A tyrosine in the C-terminal tail of the target, the addiction module toxin RelE from Actinomycetes, borders a hydrophobic pocket in the binding site. The site also takes in an N-terminal strand and a helix rich in charged side chains. The binder is a nanobody, numbered sequentially along its chain without an antibody scheme.

Target sequence: MPYIIEIMDGERYTIEIEPEVCLWLENIPAHHYVIAEQKVDRLAENATTLGEPYTRHLGGRLRELRFHLDGNAQRITYWVAPGRRIVLLPVFRKTRMRETAEVERAHAAQAACEARHVPAAEHAVYSRDIKEELR

Starting nanobody: EVQLVESGGGVVQPGGSLRLSCAASGFTFSSYAMSWVRQAPGKGPEWVSYIFFDGSITRYADSVKGRFTISRDNSKNTLYLQMNSLRPEDTALYYCAKPVSGISGNRYELSSQGTLVTVSS

Modelled complex:
Amino acid sequence: MPYIIEIMDGERYTIEIEPEVCLWLENIPAHHYVIAEQKVDRLAENATTLGEPYTRHLGGRLRELRFHLDGNAQRITYWVAPGRRIVLLPVFRKTRMRETAEVERAHAAQAACEARHVPAAEHAVYSRDIKEELR
Amino acid sequence: EVQLVESGGGVVQPGGSLRLSCAASGFTFSSYAMSWVRQAPGKGPEWVSYIFFDGSITRYADSVKGRFTISRDNSKNTLYLQMNSLRPEDTALYYCAKPVSGISGNRYELSSQGTLVTVSS
């Protein structure tokens, strides 16, 4: 029977997830979740070197992770926090008409996150079991 | 259920080479990144190497960079670790490991077996 261990020795960044992104990850179709999970995995392994077109700087400490789900452009905003942490902030679908408001909202979320000074260990470790959801 | 079966371990002299294999089943192997983890006698587990689901990204612990090469064959559901220039400190039980989540990454689901590598003169 397999067992689970935690190993903290890699160069990988720890992913922390604000509630909005947690809710989004729980509610997207399973095949979209696999894609989103892969994009976040890549970011965590390459946080300081992964650039355009996969990520983009949005000003200040704010960045966005960029990908598509069934042809729809998706953005997960994030910031690289002290202690080798990446905090996922608001998520949104990019449309030509609403990006400025979403970026402003993400800046506010980043500032609030930084001001809270929550230790990495208090952010939930996220996992979704999708074996039965895939067909 | 997730099943991971390692093979290819053995006893070699310092400077020797071994190739480890890991047969995977019970999940969609081609959708997940994989890692190798090792545990030396009397030590805690140590992450060794990582490979992205499509093989496009690999990473290595500093202690093995330049000597070990991780690879995968998604058509055969198999993960590999080529180990060259082996040193006595590489002696360990080696496990292939599926991360619990590509998001959390630091937690691994291990098989109960592993494959033993002993490097001694």

All structures and binding outcomes described here are computed, and none is an experimental observation.

In the starting model, binder I103 occupies the pocket beside that tyrosine, target Y126. Binder N106, Y108 and L110 pair backbone to backbone with target I7, I5 and Y3, while binder Y50, F52 and F53 lie along the helix. Each mutant is built on and compared with the current lead, the best design up to that point.

The first mutant carries G105D, replacing a binder glycine that only grazes target R12. It is predicted to bind worse, and the starting design remains the current lead. No reliable pose emerges, so contacts cannot explain the result. The loop may need the flexibility or small size of glycine more than it gains from an acid near an arginine.

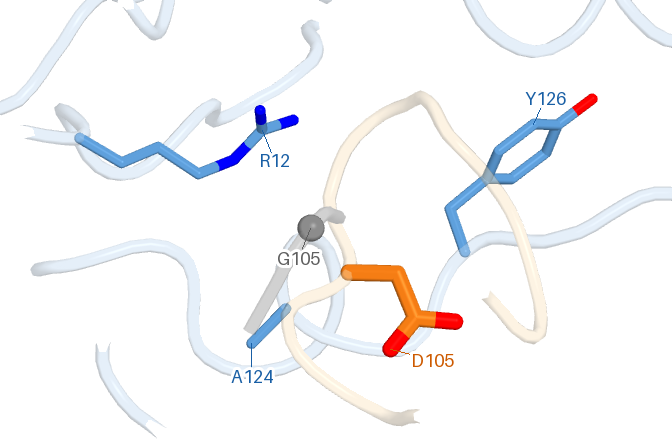
Binder G105D near target R12, A124 and Y126, with the old side chain in gray, the new one in orange and target residues in blue. The close-ups each come from a single predicted structure, whose polar contacts are dashed; some don't hold up in repeat predictions, and the text doesn't count them.

F52N replaces a binder ring that rests against target Q38 and R42. Predicted binding is far worse, and F52 stays. The mutant cannot be placed on the target with confidence. Possibly a short, neutral amide gives up the ring's packing without supplying a compensating interaction.

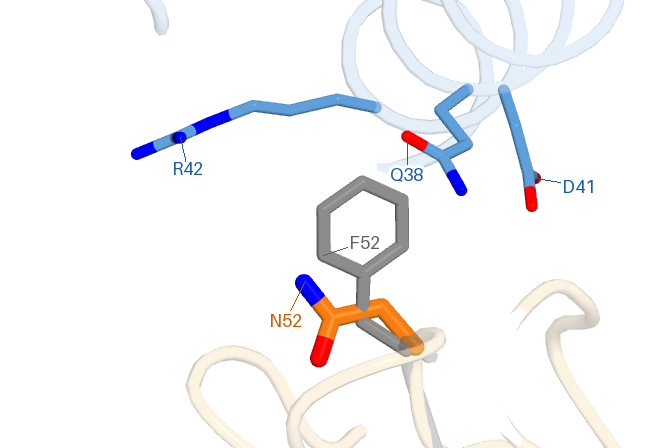
Binder F52N, laid onto the earlier design's pose, with target Q38, D41 and R42.

The next mutant combines I57S and I103F. Binder I57 lies against target R42 and N46, while binder I103 contacts target I15, L25, Y33, E37, V40 and Y126 and hydrogen-bonds through its backbone to target R12. The pair is predicted to bind better and becomes the current lead. Binder F103 trades target I15 for I17 and loses the backbone bond, and binder S57 only brushes target N46. The larger ring may suit the hydrophobic pocket, but neither replacement can be credited separately.

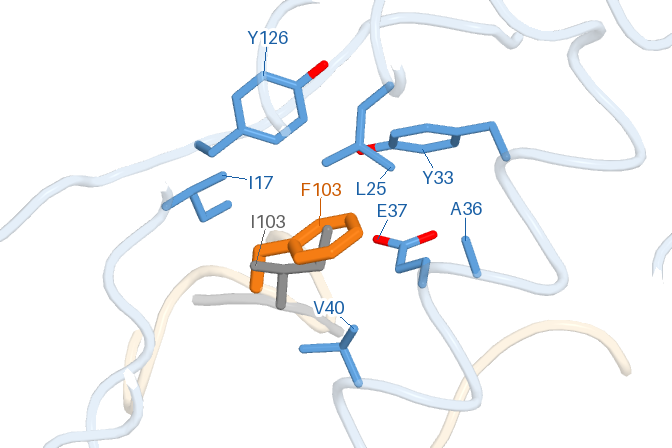
Binder I103F among target I17, L25, Y33, E37, V40 and Y126.

A33G and S101D alter a binder alanine in faint contact with target D41 and a binder serine that hydrogen-bonds to the backbone of target Y126. This mutant is predicted to bind worse and is set aside. The glycine makes no lasting contact, and the aspartate lies against target S127 without the serine's bond. Binder F52 also leaves target Q38, though binder N106 gains target M8. Loss of the hydroxyl or added flexibility from glycine could each contribute.

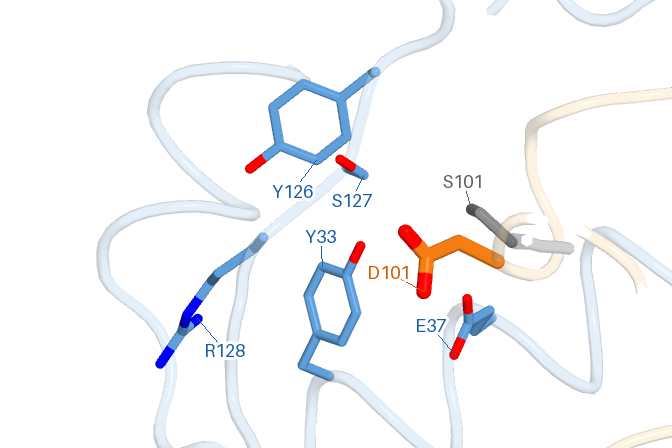
Binder S101D with target Y33, E37, Y126, S127 and R128.

In the S57K and S101F mutant, the binder serines replaced are the one brushing target N46 and the one bonded to the backbone of target Y126. The prediction is for far worse binding, so neither replacement is kept. Without a dependable pose, the cause is uncertain, although either larger side chain might crowd the interface.

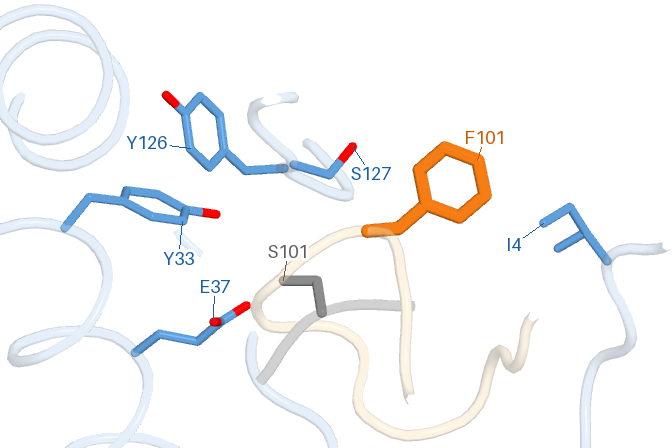
Binder S101F with target I4, Y33, E37, Y126 and S127.

A33S adds a hydroxyl to the binder alanine that scarcely reaches target D41. The mutant is predicted to bind better and takes over as the current lead. Binder S33 now hydrogen-bonds to target D41, and binder F52 settles against the same residue. Binder D62 also no longer sits close to the like charge of target E11. The gain probably comes from giving the carboxylate a donor with very little added bulk.

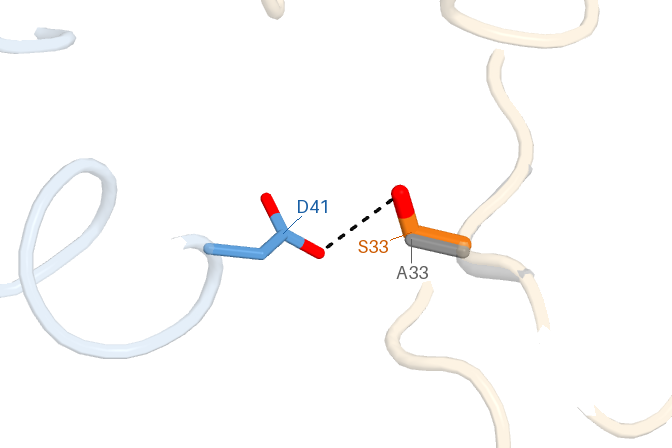
Binder A33S beside target D41.

G102R puts a long, basic side chain on a binder glycine whose backbone hydrogen-bonds to target R12 and E37. It is predicted to bind far worse and is dropped. The arginine keeps those bonds, forms a salt bridge with target E37 and contacts target Q38 and D41. However, binder S31 and S33 lose their hydrogen bonds to the helix, and binder P45 leaves target I7. Despite new contacts elsewhere, making room for arginine seems to shift the nanobody into a poorer fit.

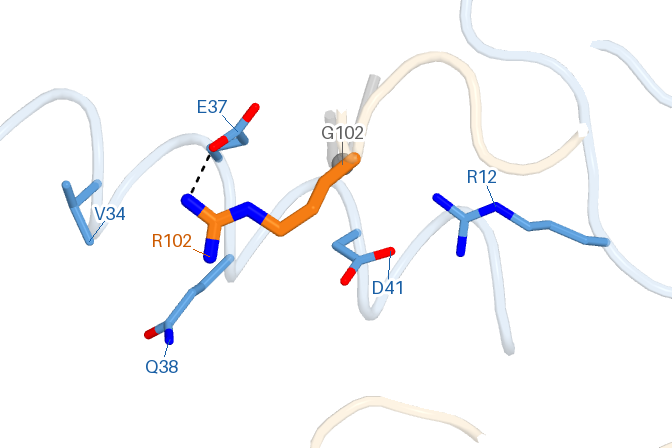
Binder G102R with target R12, V34, E37, Q38 and D41.

Binder S31, changed in the S31D mutant, bonds to target Q38 through its backbone. Predicted binding is about the same, and the current lead stands. The aspartate retains that bond and touches target V34, while binder R59 moves from target D9 toward E45. A contact made by the backbone plausibly depends little on which side chain is attached.

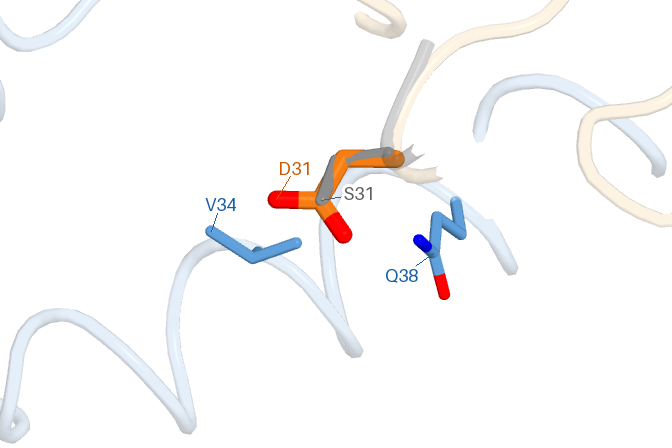
Binder S31D beside target V34 and Q38.

F52D places an acid where the binder ring now lies against target D41 and R42. The mutant is predicted to bind about as well as the current lead and is not adopted. Binder D52 and D54 both form salt bridges with target R42, but the new acid sits near target D41, and binder S31 and Y50 lose their bonds to target Q38 and D41. Charge pairing may repay these losses, an option that the neutral asparagine lacks.

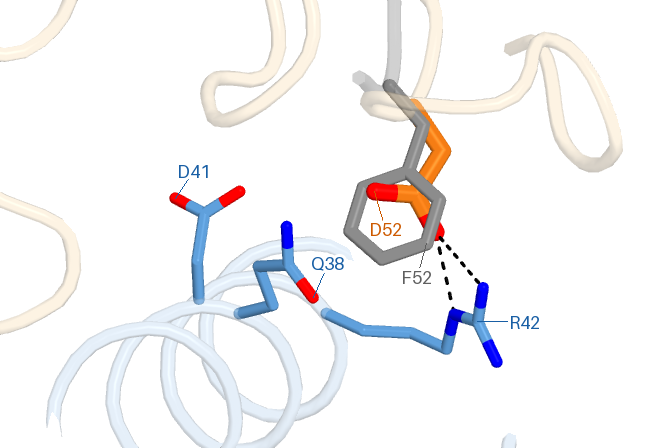
Binder F52D with target Q38, D41 and R42.

S33Y exchanges the binder serine bonded to target D41 for a large aromatic residue. Far worse binding is predicted, and the serine is retained. The ring presses against target R12 and D41 without the hydrogen bond, and binder S31 and Y50 lose their bonds to target Q38 and D41. The space appears to accommodate a small hydroxyl residue, but a ring only at its neighbours' expense.

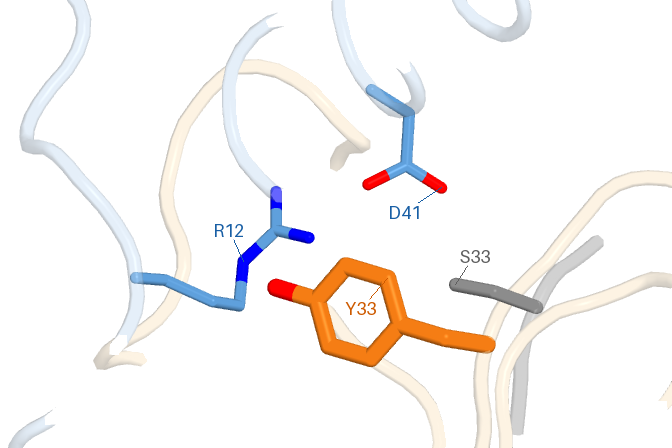
Binder S33Y beside target R12 and D41.

F52Y adds a hydroxyl to the binder ring that contacts target D41 and R42. This mutant is predicted to bind better, making it the current lead. The tyrosine lies against target Q38 and R42 and hydrogen-bonds to the backbone of the former. Elsewhere, binder G105 gains a backbone bond to target R12, while binder W47 and R59 release target D9. Tyrosine probably helps by keeping aromatic packing while adding a polar anchor on the helix.

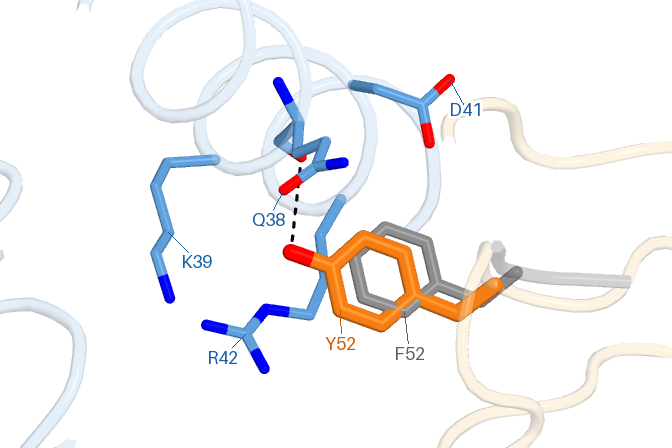
Binder F52Y with target Q38, K39, D41 and R42.

F103L changes the binder residue enclosed by target I17, L25, Y33, E37, V40 and Y126. Predicted binding is essentially unchanged, and phenylalanine stays. Leucine keeps all of these contacts except target L25, and binder S101 gains a hydrogen bond to target E37. The pocket seems to accept a sizeable hydrophobic side chain whether or not it is aromatic.

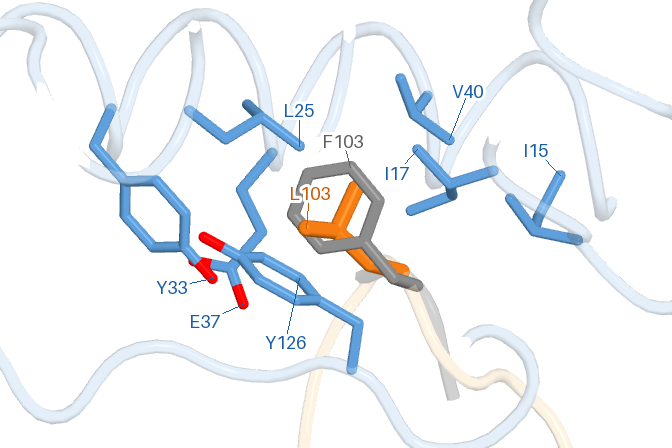
Binder F103L among target I15, I17, L25, Y33, E37, V40 and Y126.

Another mutant pairs S33Y with Y50K. Both original binder residues hydrogen-bond to target D41, and the tyrosine also rests on target E45. It is predicted to bind far worse and is discarded. The lysine forms salt bridges with target D9 and E45 but approaches the positive charge of target R12. Neither new residue bonds to target D41, and binder Y52 loses its hold on target Q38. Since S33Y alone is very costly in an earlier lead, the lysine's share is unclear.

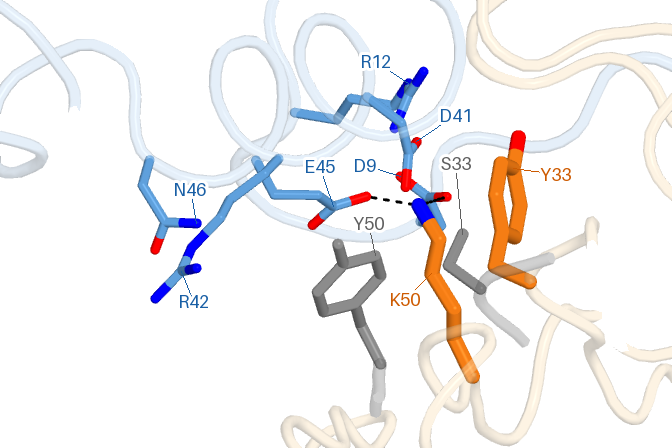
Binder Y50K and S33Y with target D9, R12, D41, R42, E45 and N46.

N106M alters a binder residue that pairs backbone to backbone with target I7. The mutant is predicted to bind much as before, so asparagine remains. Methionine preserves the pairing and adds contact with target M8. The main chain probably supplies most of what this position contributes.

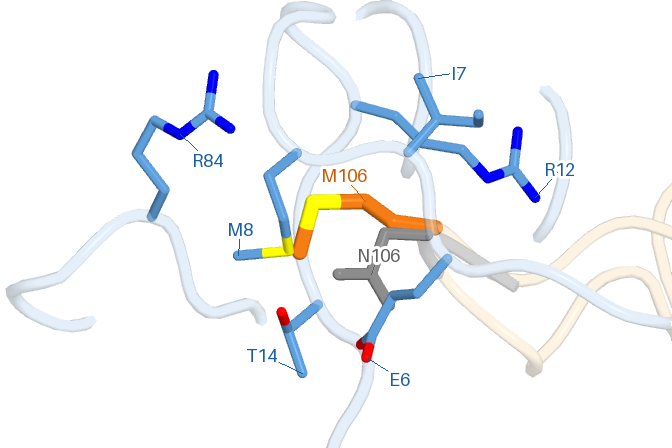
Binder N106M with target E6, I7, M8, R12 and T14.

F53Y and N106W together replace the binder ring resting on target Q38 and the binder asparagine paired with target I7. No appreciable change in binding is predicted, and neither is carried forward. The tyrosine still rests on target Q38, while the tryptophan keeps the backbone pairing and spreads over target E6, M8 and V125. Binder G105 and S112 lose their contacts with target R12 and Y3, which may offset the added surface.

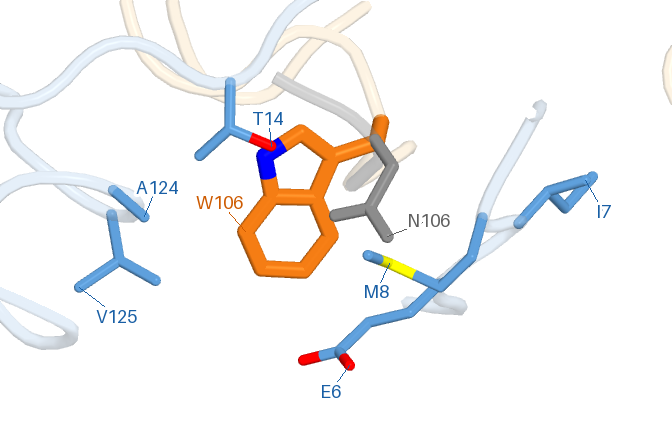
Binder N106W with target E6, I7, M8, T14, A124 and V125.

S33G with F103L changes both the binder serine bonded to target D41 and the binder ring in the pocket. The combination is predicted to bind worse and is not kept. Glycine hardly reaches target D41, leucine again misses target L25, and binder S101 and R107 lose their contacts with target Y126 and V125. Because F103L alone is neutral in the same lead, the missing serine hydroxyl is the likelier cause.

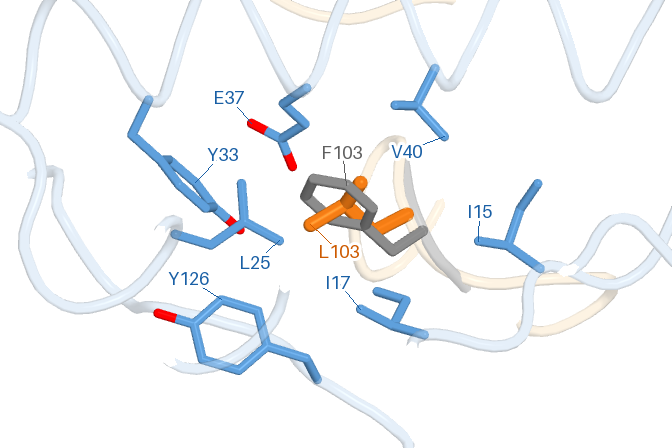
Binder F103L, in the double mutant, among target I17, L25, Y33, E37, V40 and Y126.

The best design overall is the lead established by F52Y, which carries A33S, F52Y, I57S and I103F. It is predicted to bind far better than the starting nanobody, and its interface is modelled with confidence.

Final nanobody: EVQLVESGGGVVQPGGSLRLSCAASGFTFSSYSMSWVRQAPGKGPEWVSYIYFDGSSTRYADSVKGRFTISRDNSKNTLYLQMNSLRPEDTALYYCAKPVSGFSGNRYELSSQGTLVTVSS

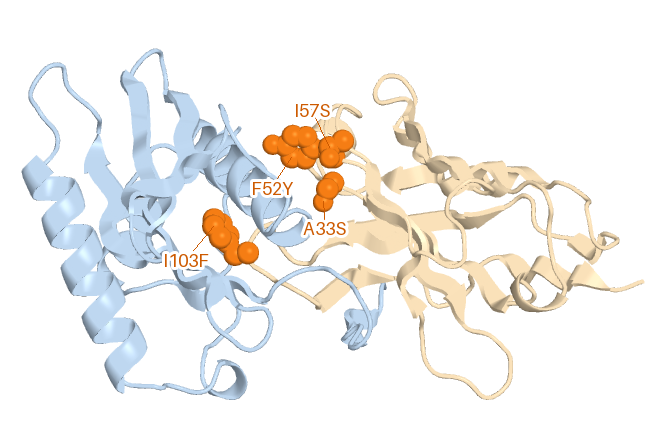
The whole final complex, with the target in pale blue, the binder in pale orange and the side chains that differ from the start as orange spheres.

Against this target, the predictions favor well-fitted hydrogen-bond donors along the helix: a small serine at binder position 33 for target D41, which binder Y50 also bonds, and a tyrosine at binder position 52 for target Q38 and R42. Aspartate roughly matches phenylalanine at the latter position, whereas asparagine does much worse. The pocket beside target Y126 calls for a large hydrophobic residue at binder position 103, with phenylalanine and leucine about equal. Serine at binder position 57 is favored only as part of a pair with I103F.

Binder positions 106, 108 and 110 hold the target's N-terminal strand through their backbones, and extra side-chain contact at binder positions 106 or 31 brings no predicted gain. The predictions also favor keeping binder G102 and G105 and, less certainly, S101, which is only ever replaced alongside another residue. They disfavor bulk at binder positions 33 and 102, and new salt bridges bring no net benefit where they displace the existing hydrogen bonds to target Q38 and D41.